# Designing a minibinder against a Moraxella NlpC/P60 protein

The target is an NlpC/P60 domain-containing protein from Moraxella, possibly represented here by a single domain. Its binding site spans a short helix and neighboring strands and loops.

Target sequence: MIYDDKYYNCLHYAVDKYQAITGIGMDLYVSELMTDKDNRKINPAKLSQFTPLDTPVSPCFAVMRGATVHAGVYHDGLIHHLTESGEQAIPPHIAQLQHGSIKYYAFYPT

Starting 93-residue minibinder: NLDFITKEQQEAYDKDLLEFVKSGEKYMKKYKEKSPDIDVTLGDEEYLELLKELLKNTKNKEVKEFLKKKIKDAKINIEYAKKDPDNLEYPIR

Computed backbone of the complex, before any changes:
């Protein structure tokens, strides 16, 4: 998939990747996880569907804080993510070096 | 901010960073500390200390400049995490 800030960014990829790994339908459109397509901030109304983790589980979401917020999926020791350079699967310490501090979140369907 | 790096520069930079981080892993193995949970559980303060250690141990000028920038960013991020723990203030990219 080709990276696009508005139409297919790292968060779109992360949701698709998580669903591909788990088979869980998330009942979410990625546009609802962001406030709007122009500002692209995390929508706080949707955070209740996610549980922050002190230690990641496989798979879970990884949200990184640097100059921007970057998102991926932690699975089997690697963070799977999409950038303008393409798809990558990298160790967490590399992801932290490139994209900033990592927070992990579980998605548990109700 | 260094957001003007071209794709080719980014790829070369990522390769050099991977090589450099592998060197840092060698230093971590030499110390009497826990196993490589640093990949999955490293907190912001511990990450800052790792960056400082990597800076001490590199001779490459471009990696030094990159690490100095990342140290500055890490200090800022520690302060911002107190104000914005859920990462709501920054755009997703």
């Amino acid at each position: 998939m080709i990276y696009d800030d508005k139409y297919y960014n790292c968060l779109h990829y992360a949701v698709d990747k998580y669903q591909a790994i788990t088979g869980i339908g998330m009942d979410l459109y990625v546009s609802e996880l962001m406030t709007d397509k122009d500002n692209r901030k995390i929508n706080p109304a949707k955070l209740s569907q996610f549980t922050p983790l002190d230690t990641p589980v496989s798979p879970c979401f990884a949200v990184m804080r640097g100059a921007t917020v970057h998102a991926g999926v932690y699975h089997d020791g690697l963070i799977h993510h999409l950038t303008e350079s393409g798809e990558q699967a990298i160790p967490p310490h590399i992801a932290q070096l490139q994209h900033g501090s990592i927070k992990y979140y579980a998605f548990y369907p109700t | 901010n260094l957001d003007f790096i071209t794709k080719e520069q980014q790829e070369a930079y990522d390769k050099d960073l991977l090589e450099f981080v592998k060197s840092g892993e060698k230093y971590m193995k030499k110390y009497k500390e826990k196993s490589p949970d640093i990949d999955v559980t490293l907190g912001d303060e511990e990450y800052l200390e790792l960056l400082k250690e990597l800076l001490k141990n590199t001779k490459n000028k471009e990696v030094k400049e990159f690490l100095k920038k990342k140290i500055k960013d890490a200090k800022i991020n520690i302060e911002y995490a107190k104000k914005d723990p859920d990462n709501l203030e920054y755009p997703i990219r």

All structures and binding effects described here are computed predictions, and experiments might show something different.

Initially, the binder's helices gather around L97 on the target helix. The binder's C-terminal tail pairs with the backbone of target R40 and V69 and ends in salt bridges to target D5 and E84. Each variant is compared with its parent sequence, the best design so far. Target residues are labeled as such, and all others belong to the binder.

## Variant 1: D39Y and K70I

Together, D39Y and K70I are predicted to leave binding about the same, so the parent sequence stays. In helix 4, K70 hydrogen-bonds to the backbone of target L97 and Q98, whereas isoleucine can only rest against them. Loop position 39 makes little contact in either form. The pose shifts, and new packing, such as L51 against target L97, may offset the lost bonds.

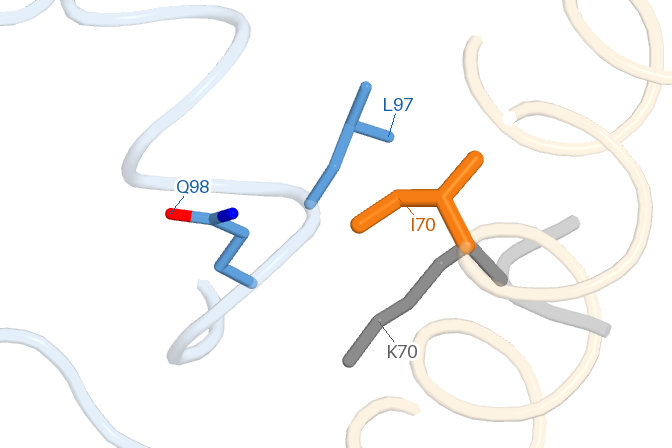
K70I beside target L97 and Q98, with the old binder overlaid on the new pose, the old side chain gray, the new one orange and target residues blue. Dashes in these pictures mark polar contacts in a single prediction; a bond that most other predictions lack is treated as absent in the text.

## Variant 2: L17R and D86E

The L17R and D86E variant is predicted to bind more weakly and is dropped. In the parent sequence, L17 of helix 1 lies against target L97, while D86 in the tail only grazes the target. No reliable pose emerges for the variant. Placing a charge at a hydrophobic contact is a plausible cause, though neither mutation is tested alone.

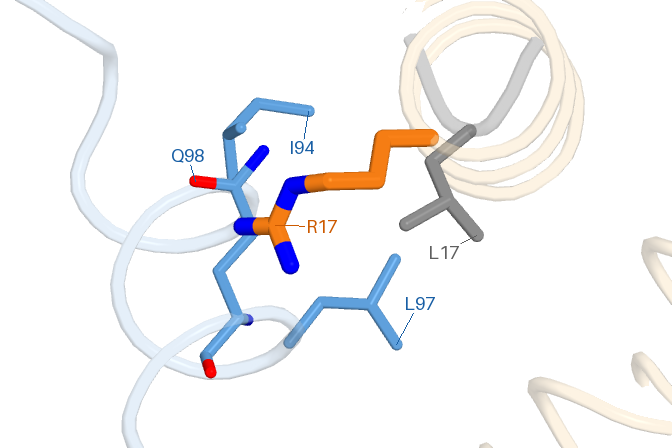
L17R overlaid on the parent's pose, near target I94, L97 and Q98.

## Variant 3: I92L and R93K

With I92L and R93K, predicted binding is essentially unchanged, and neither is adopted. Like isoleucine, leucine nestles among target L11, M34, I42 and V69. Like arginine, lysine forms salt bridges with target D5 and E84. At the tail's tip, chemical class appears to matter more than exact shape.

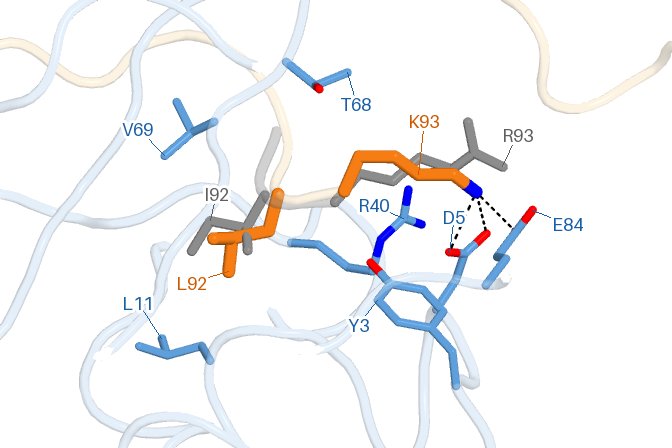
I92L and R93K among target D5, L11, R40, V69 and E84.

## Variant 4: N87F

N87F is predicted to bind about as tightly as the parent sequence, which is retained. The tail asparagine hydrogen-bonds to target R65. Phenylalanine gives up that bond but contacts target V69 as well as R65, apparently an even trade.

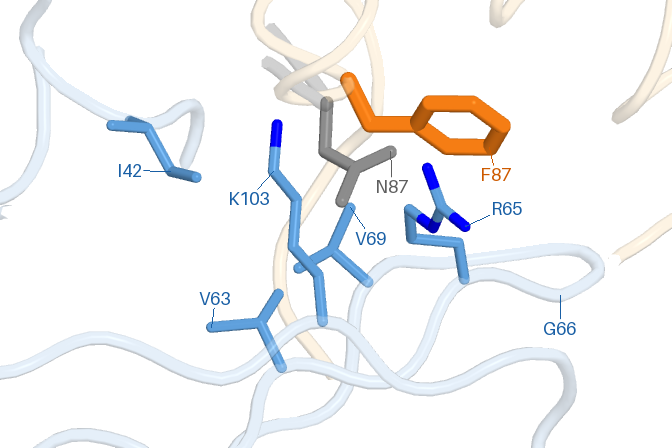
N87F near target R65, G66 and V69.

## Variant 5: F20Y

F20Y is predicted to improve binding greatly, and this variant becomes the parent sequence. F20 in helix 1 has no consistent partner on the target, but tyrosine lies against target I94, L97 and Q98. The pose shifts, bringing Y13 and D16 onto target H93, with D16 forming a hydrogen bond. The added hydroxyl may suit this partly polar surface, although it has no evident hydrogen bond to the target, and the gain may owe much to the repositioned helix.

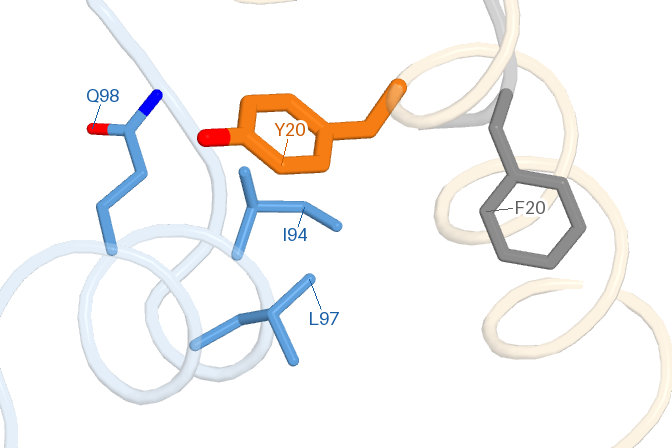
F20Y beside target I94, L97 and Q98, with the old binder overlaid on the new pose.

## Variant 6: G43Y, N77T, D84W and I92E

Combining G43Y, N77T, D84W and I92E is predicted to impair binding severely, and the set is discarded. The variant cannot be placed with confidence, so only the old contacts offer clues. I92E would put a carboxylate among hydrophobic target L11, M34, I42 and V69, and D84W removes a salt bridge to target R65. Either could be costly, as could altering N77 against target G66 or enlarging G43 near target Q96.

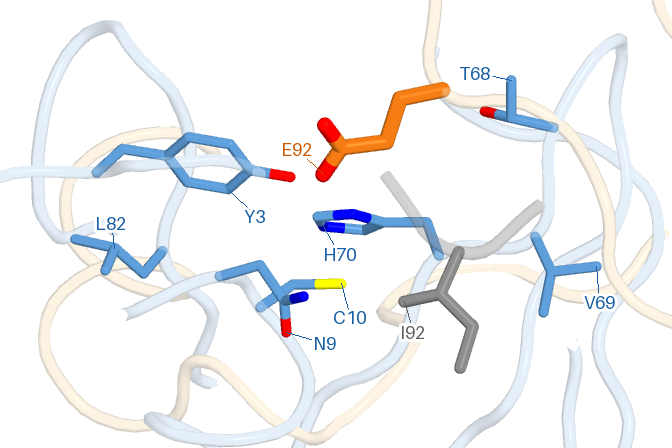
I92E overlaid on the parent's pose, near target C10, V69 and H70.

## Variant 7: D16G

The single mutant D16G is predicted to bind more weakly, so aspartate stays. D16 touches and hydrogen-bonds to target H93, while glycine makes no lasting contact. That loss probably explains the result, and glycine's flexibility may also loosen helix 1.

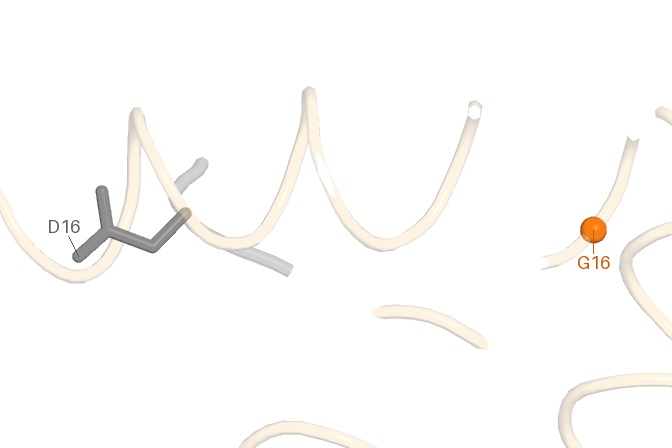
D16G with the old binder overlaid on the new pose and no target residue within drawing range.

## Variant 8: D16S and K32S

Pairing D16S with K32S is predicted to impair binding, and the parent sequence stands. S16 preserves the hydrogen bond to target H93, and S32 in helix 2 bonds to the backbone of target A89, which lysine only brushed. These local contacts do not explain the decline, though elsewhere Y27 loses target I94 and L51 loses target L97.

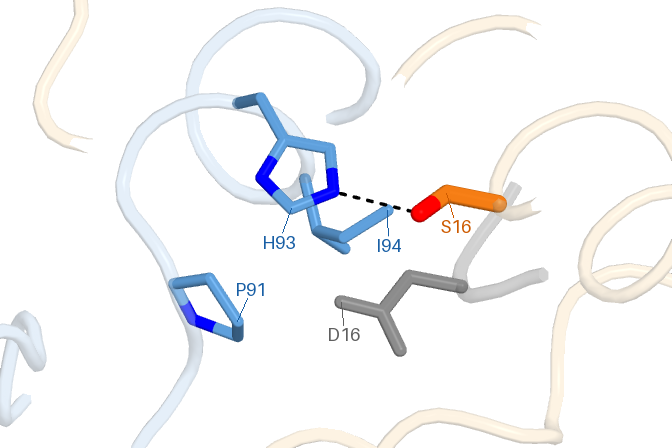
D16S beside target P91, H93 and I94.

## Variant 9: D16S, T41I, Y47R and Y90R

The variant carrying D16S, T41I, Y47R and Y90R is predicted to bind more tightly, and all four mutations enter the parent sequence. In a shifted pose, S16 keeps the bond to target H93, and loop residue 41 moves from target P56 to target Y104, a suitable partner for isoleucine. In helix 3, Y47 bonded to the backbone of target H93 and L97, while R47 bonds to that of target Q96 and L97. In the tail, R90 trades tyrosine's packing against target R65 for a bond to the backbone of target G66, despite the nearby positive charge.

Arginine is a good donor to backbone carbonyls, which may help at both sites, but no single mutation can be credited.

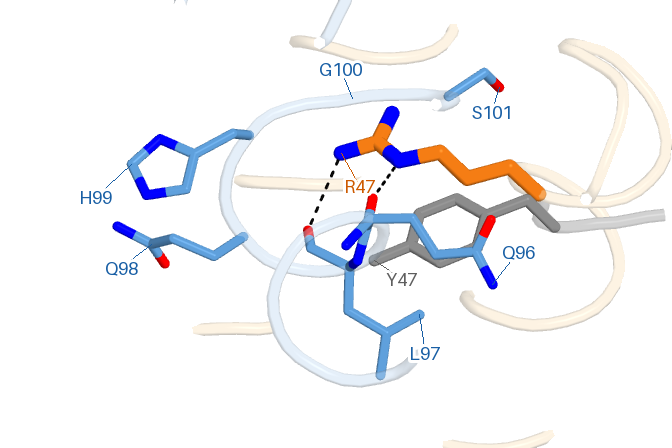
Y47R beside target Q96, L97 and G100, with the old binder overlaid on the new pose.

## Variant 10: L42V and K70L

L42V and K70L together are predicted to weaken binding and are not kept. The shorter valine retains the loop's backbone bonds to target Q96 and S101 but loses leucine's packing against target Q96. L70 still touches target Q98 but cannot hydrogen-bond to its backbone. Since variant 1 tolerated a nonpolar residue at position 70, L42V is the likelier cause, although the parent sequences differ.

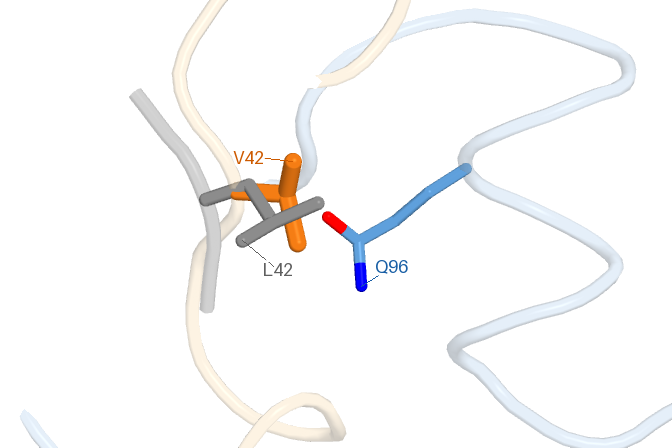
L42V next to target Q96.

## Variant 11: Y13Q and P91W

With Y13Q and P91W, the binder is predicted to bind more weakly, so both are set aside. Y13 covers target H93 and L97 and hydrogen-bonds to target Q96. Glutamine sustains none of this, and S16 also loses target H93 as the pose shifts. W91 keeps proline's backbone pairing with target V69 and adds contact with target R40 and T68, apparently too little to compensate.

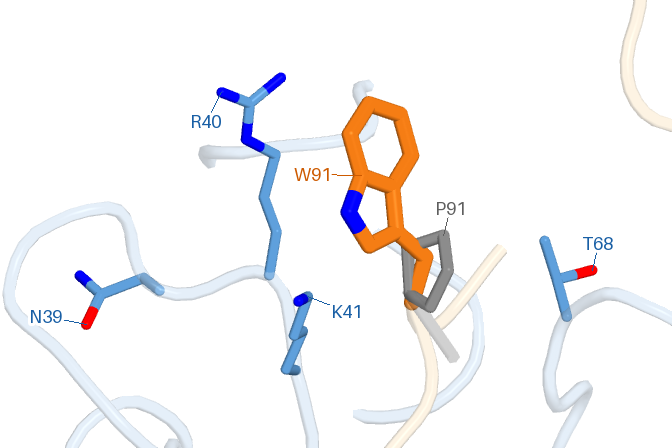
P91W near target R40, K41 and T68.

## Variant 12: S16D and I38P

S16D and I38P are predicted to improve binding, giving a new parent sequence. The restored aspartate bonds to target H93 as serine did, and P38 touches that histidine as isoleucine did. Elsewhere, D73 and I76 of helix 4 gain contact with target A67. The mutated residues' contacts explain little, but aspartate may be a better electrostatic partner for histidine, and proline may stiffen its loop.

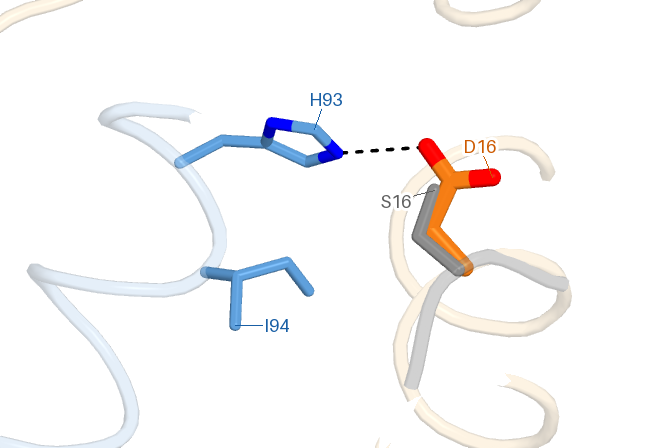
S16D beside target H93 and I94.

## Variant 13: R47N, D73Y, I76M and I92K

The R47N, D73Y, I76M and I92K variant is predicted to bind far more weakly and is discarded. Its pose is too uncertain to interpret. As in variant 6, a charge replaces the isoleucine that occupies a hydrophobic patch, suggesting that position 92 should stay nonpolar. Shortening R47, which bonds to the target backbone, or changing D73 and I76 against target A67 could also contribute.

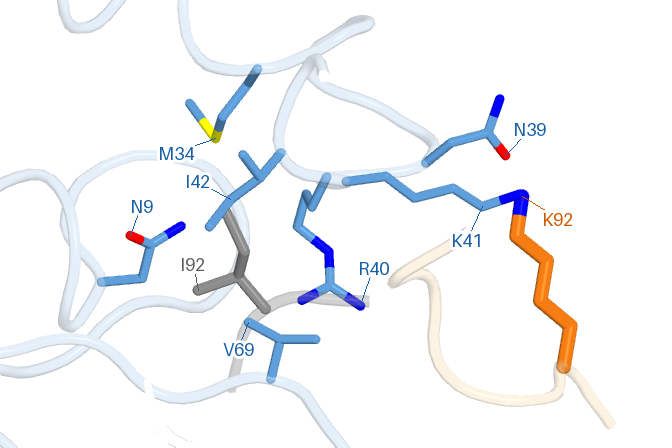
I92K overlaid on the parent's pose, near target M34, R40, I42 and V69.

## Variant 14: L88F and R90Y

Introducing L88F and R90Y is predicted to impair binding, and neither is carried forward. F88 keeps most of leucine's hydrophobic contacts, exchanging target P44 for target R65. Y90 only skims the surface, where arginine bonded to the backbone of target G66 and A67 and lay along target T68 and V69. Position 90 thus seems the larger loss.

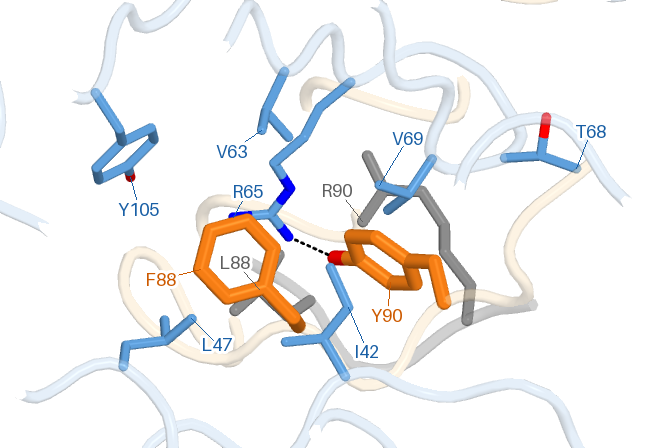
L88F and R90Y among target I42, L47, R65, T68 and V69.

## Variant 15: L54M

L54M alone is predicted to impair binding greatly, so leucine remains. Either side chain reaches from helix 3 to target L97, so that contact does not account for so large an effect. However, Y13 loses target H93 and L97, and D16 loses its bond to target H93. The longer, unbranched methionine may disturb how helix 1 is seated.

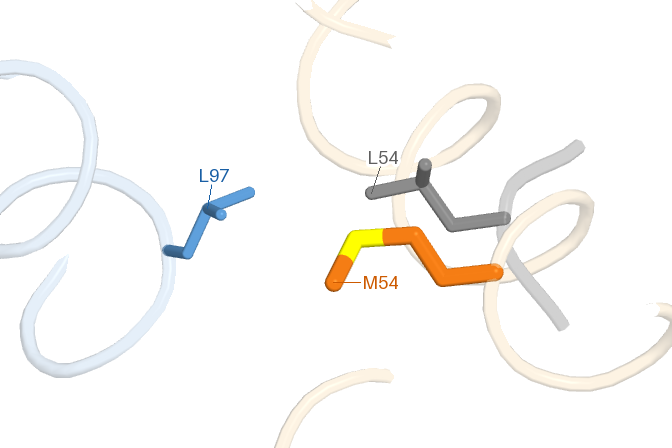
L54M next to target L97.

## Variant 16: D16M, Y20W, V40I and R47Q

A binder with D16M, Y20W, V40I and R47Q is predicted to bind much more weakly, leaving the parent sequence unchanged. M16 touches target H93 without hydrogen-bonding, and I40 loses valine's backbone bond to target Q96. Q47 bonds to target Q96 but gives up arginine's hold on the target backbone. W20 keeps tyrosine's partners, target I94 and Q98. The accumulated loss of hydrogen bonds is a reasonable explanation.

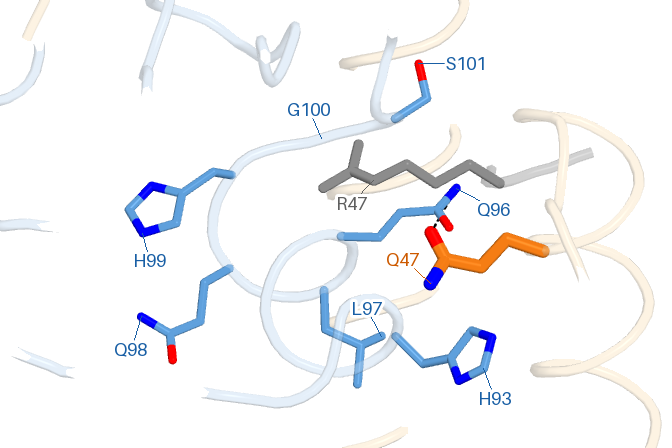
R47Q near target H93, Q96, L97 and G100.

## Variant 17: P91H and R93L

Weaker binding is predicted for P91H with R93L, and the pair is dropped. H91 retains the backbone pairing with target V69 and adds contact with target R40 and K41. L93 still touches target T68 but cannot form arginine's salt bridges with target D5 and E84. Given that lysine was tolerated in variant 3, the missing positive charge is the probable cause.

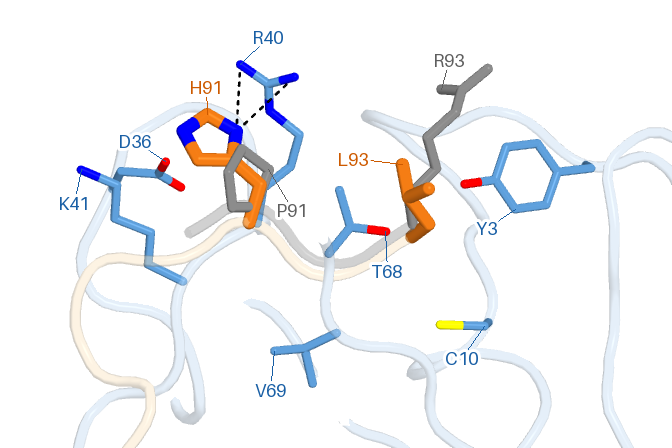
R93L and P91H among target Y3, C10, R40, K41, T68 and V69.

## Variant 18: Y27M and R90Q

The Y27M and R90Q variant is predicted to bind more weakly and is not adopted. Loop position 27 has little contact before or after. Q90 rests against target A67 and T68 but lacks arginine's bonds to the backbone of target G66 and A67. This again points to a preference for R90, though no variant isolates it.

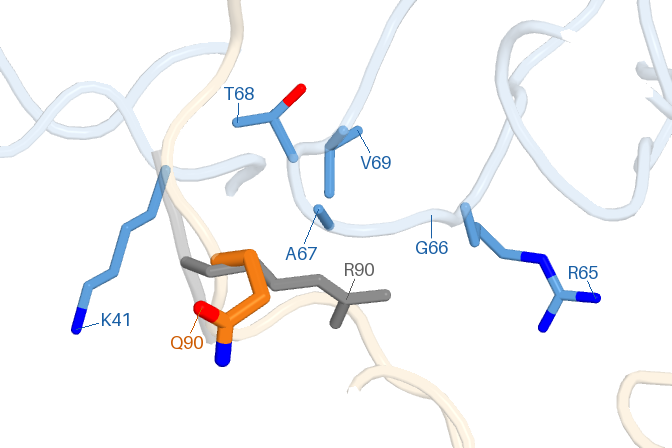
R90Q beside target G66, A67, T68 and V69.

## The resulting design

The best design is variant 12, which carries F20Y, I38P, T41I, Y47R and Y90R. It is predicted to bind much more tightly than the starting design, with a confidently modeled interface.

Final sequence: NLDFITKEQQEAYDKDLLEYVKSGEKYMKKYKEKSPDPDVILGDEERLELLKELLKNTKNKEVKEFLKKKIKDAKINIEYAKKDPDNLERPIR

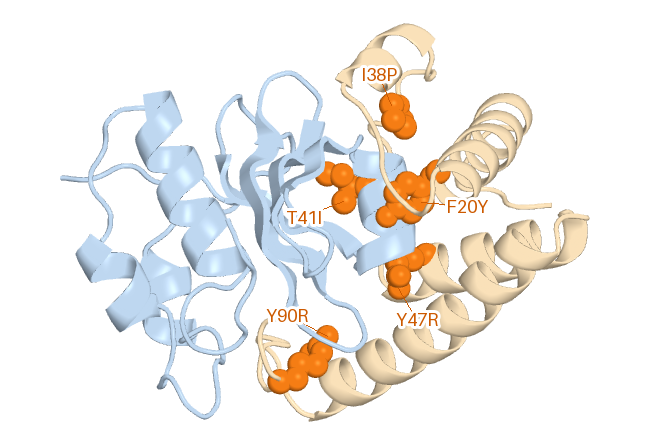
The final complex, with the target pale blue, the binder pale orange and side chains that differ from the start as orange spheres.

## What this target wants from a binder

At the target helix spanning H93 to Q98, the predictions favor close packing edged with hydrogen bonds. Tyrosine at position 20 gives the clearest individual gain, and leucine is strongly preferred to methionine at 54. Position 16 favors a hydrogen-bonding partner for target H93, such as aspartate. Combined mutations lend more tentative support to Y13, L42 and R47.

Along the tail, the predictions favor an aliphatic residue at 92 for the patch around target L11 and M34, and a positive charge at 93 for target D5 and E84. They probably also favor arginine at 90 for the backbone of target G66 and A67, with L88 supplying hydrophobic contact nearby.

The predictions argue against charges at hydrophobic positions 17 and 92, glycine at 16, and side chains that give up the polar contacts at 90 or 93.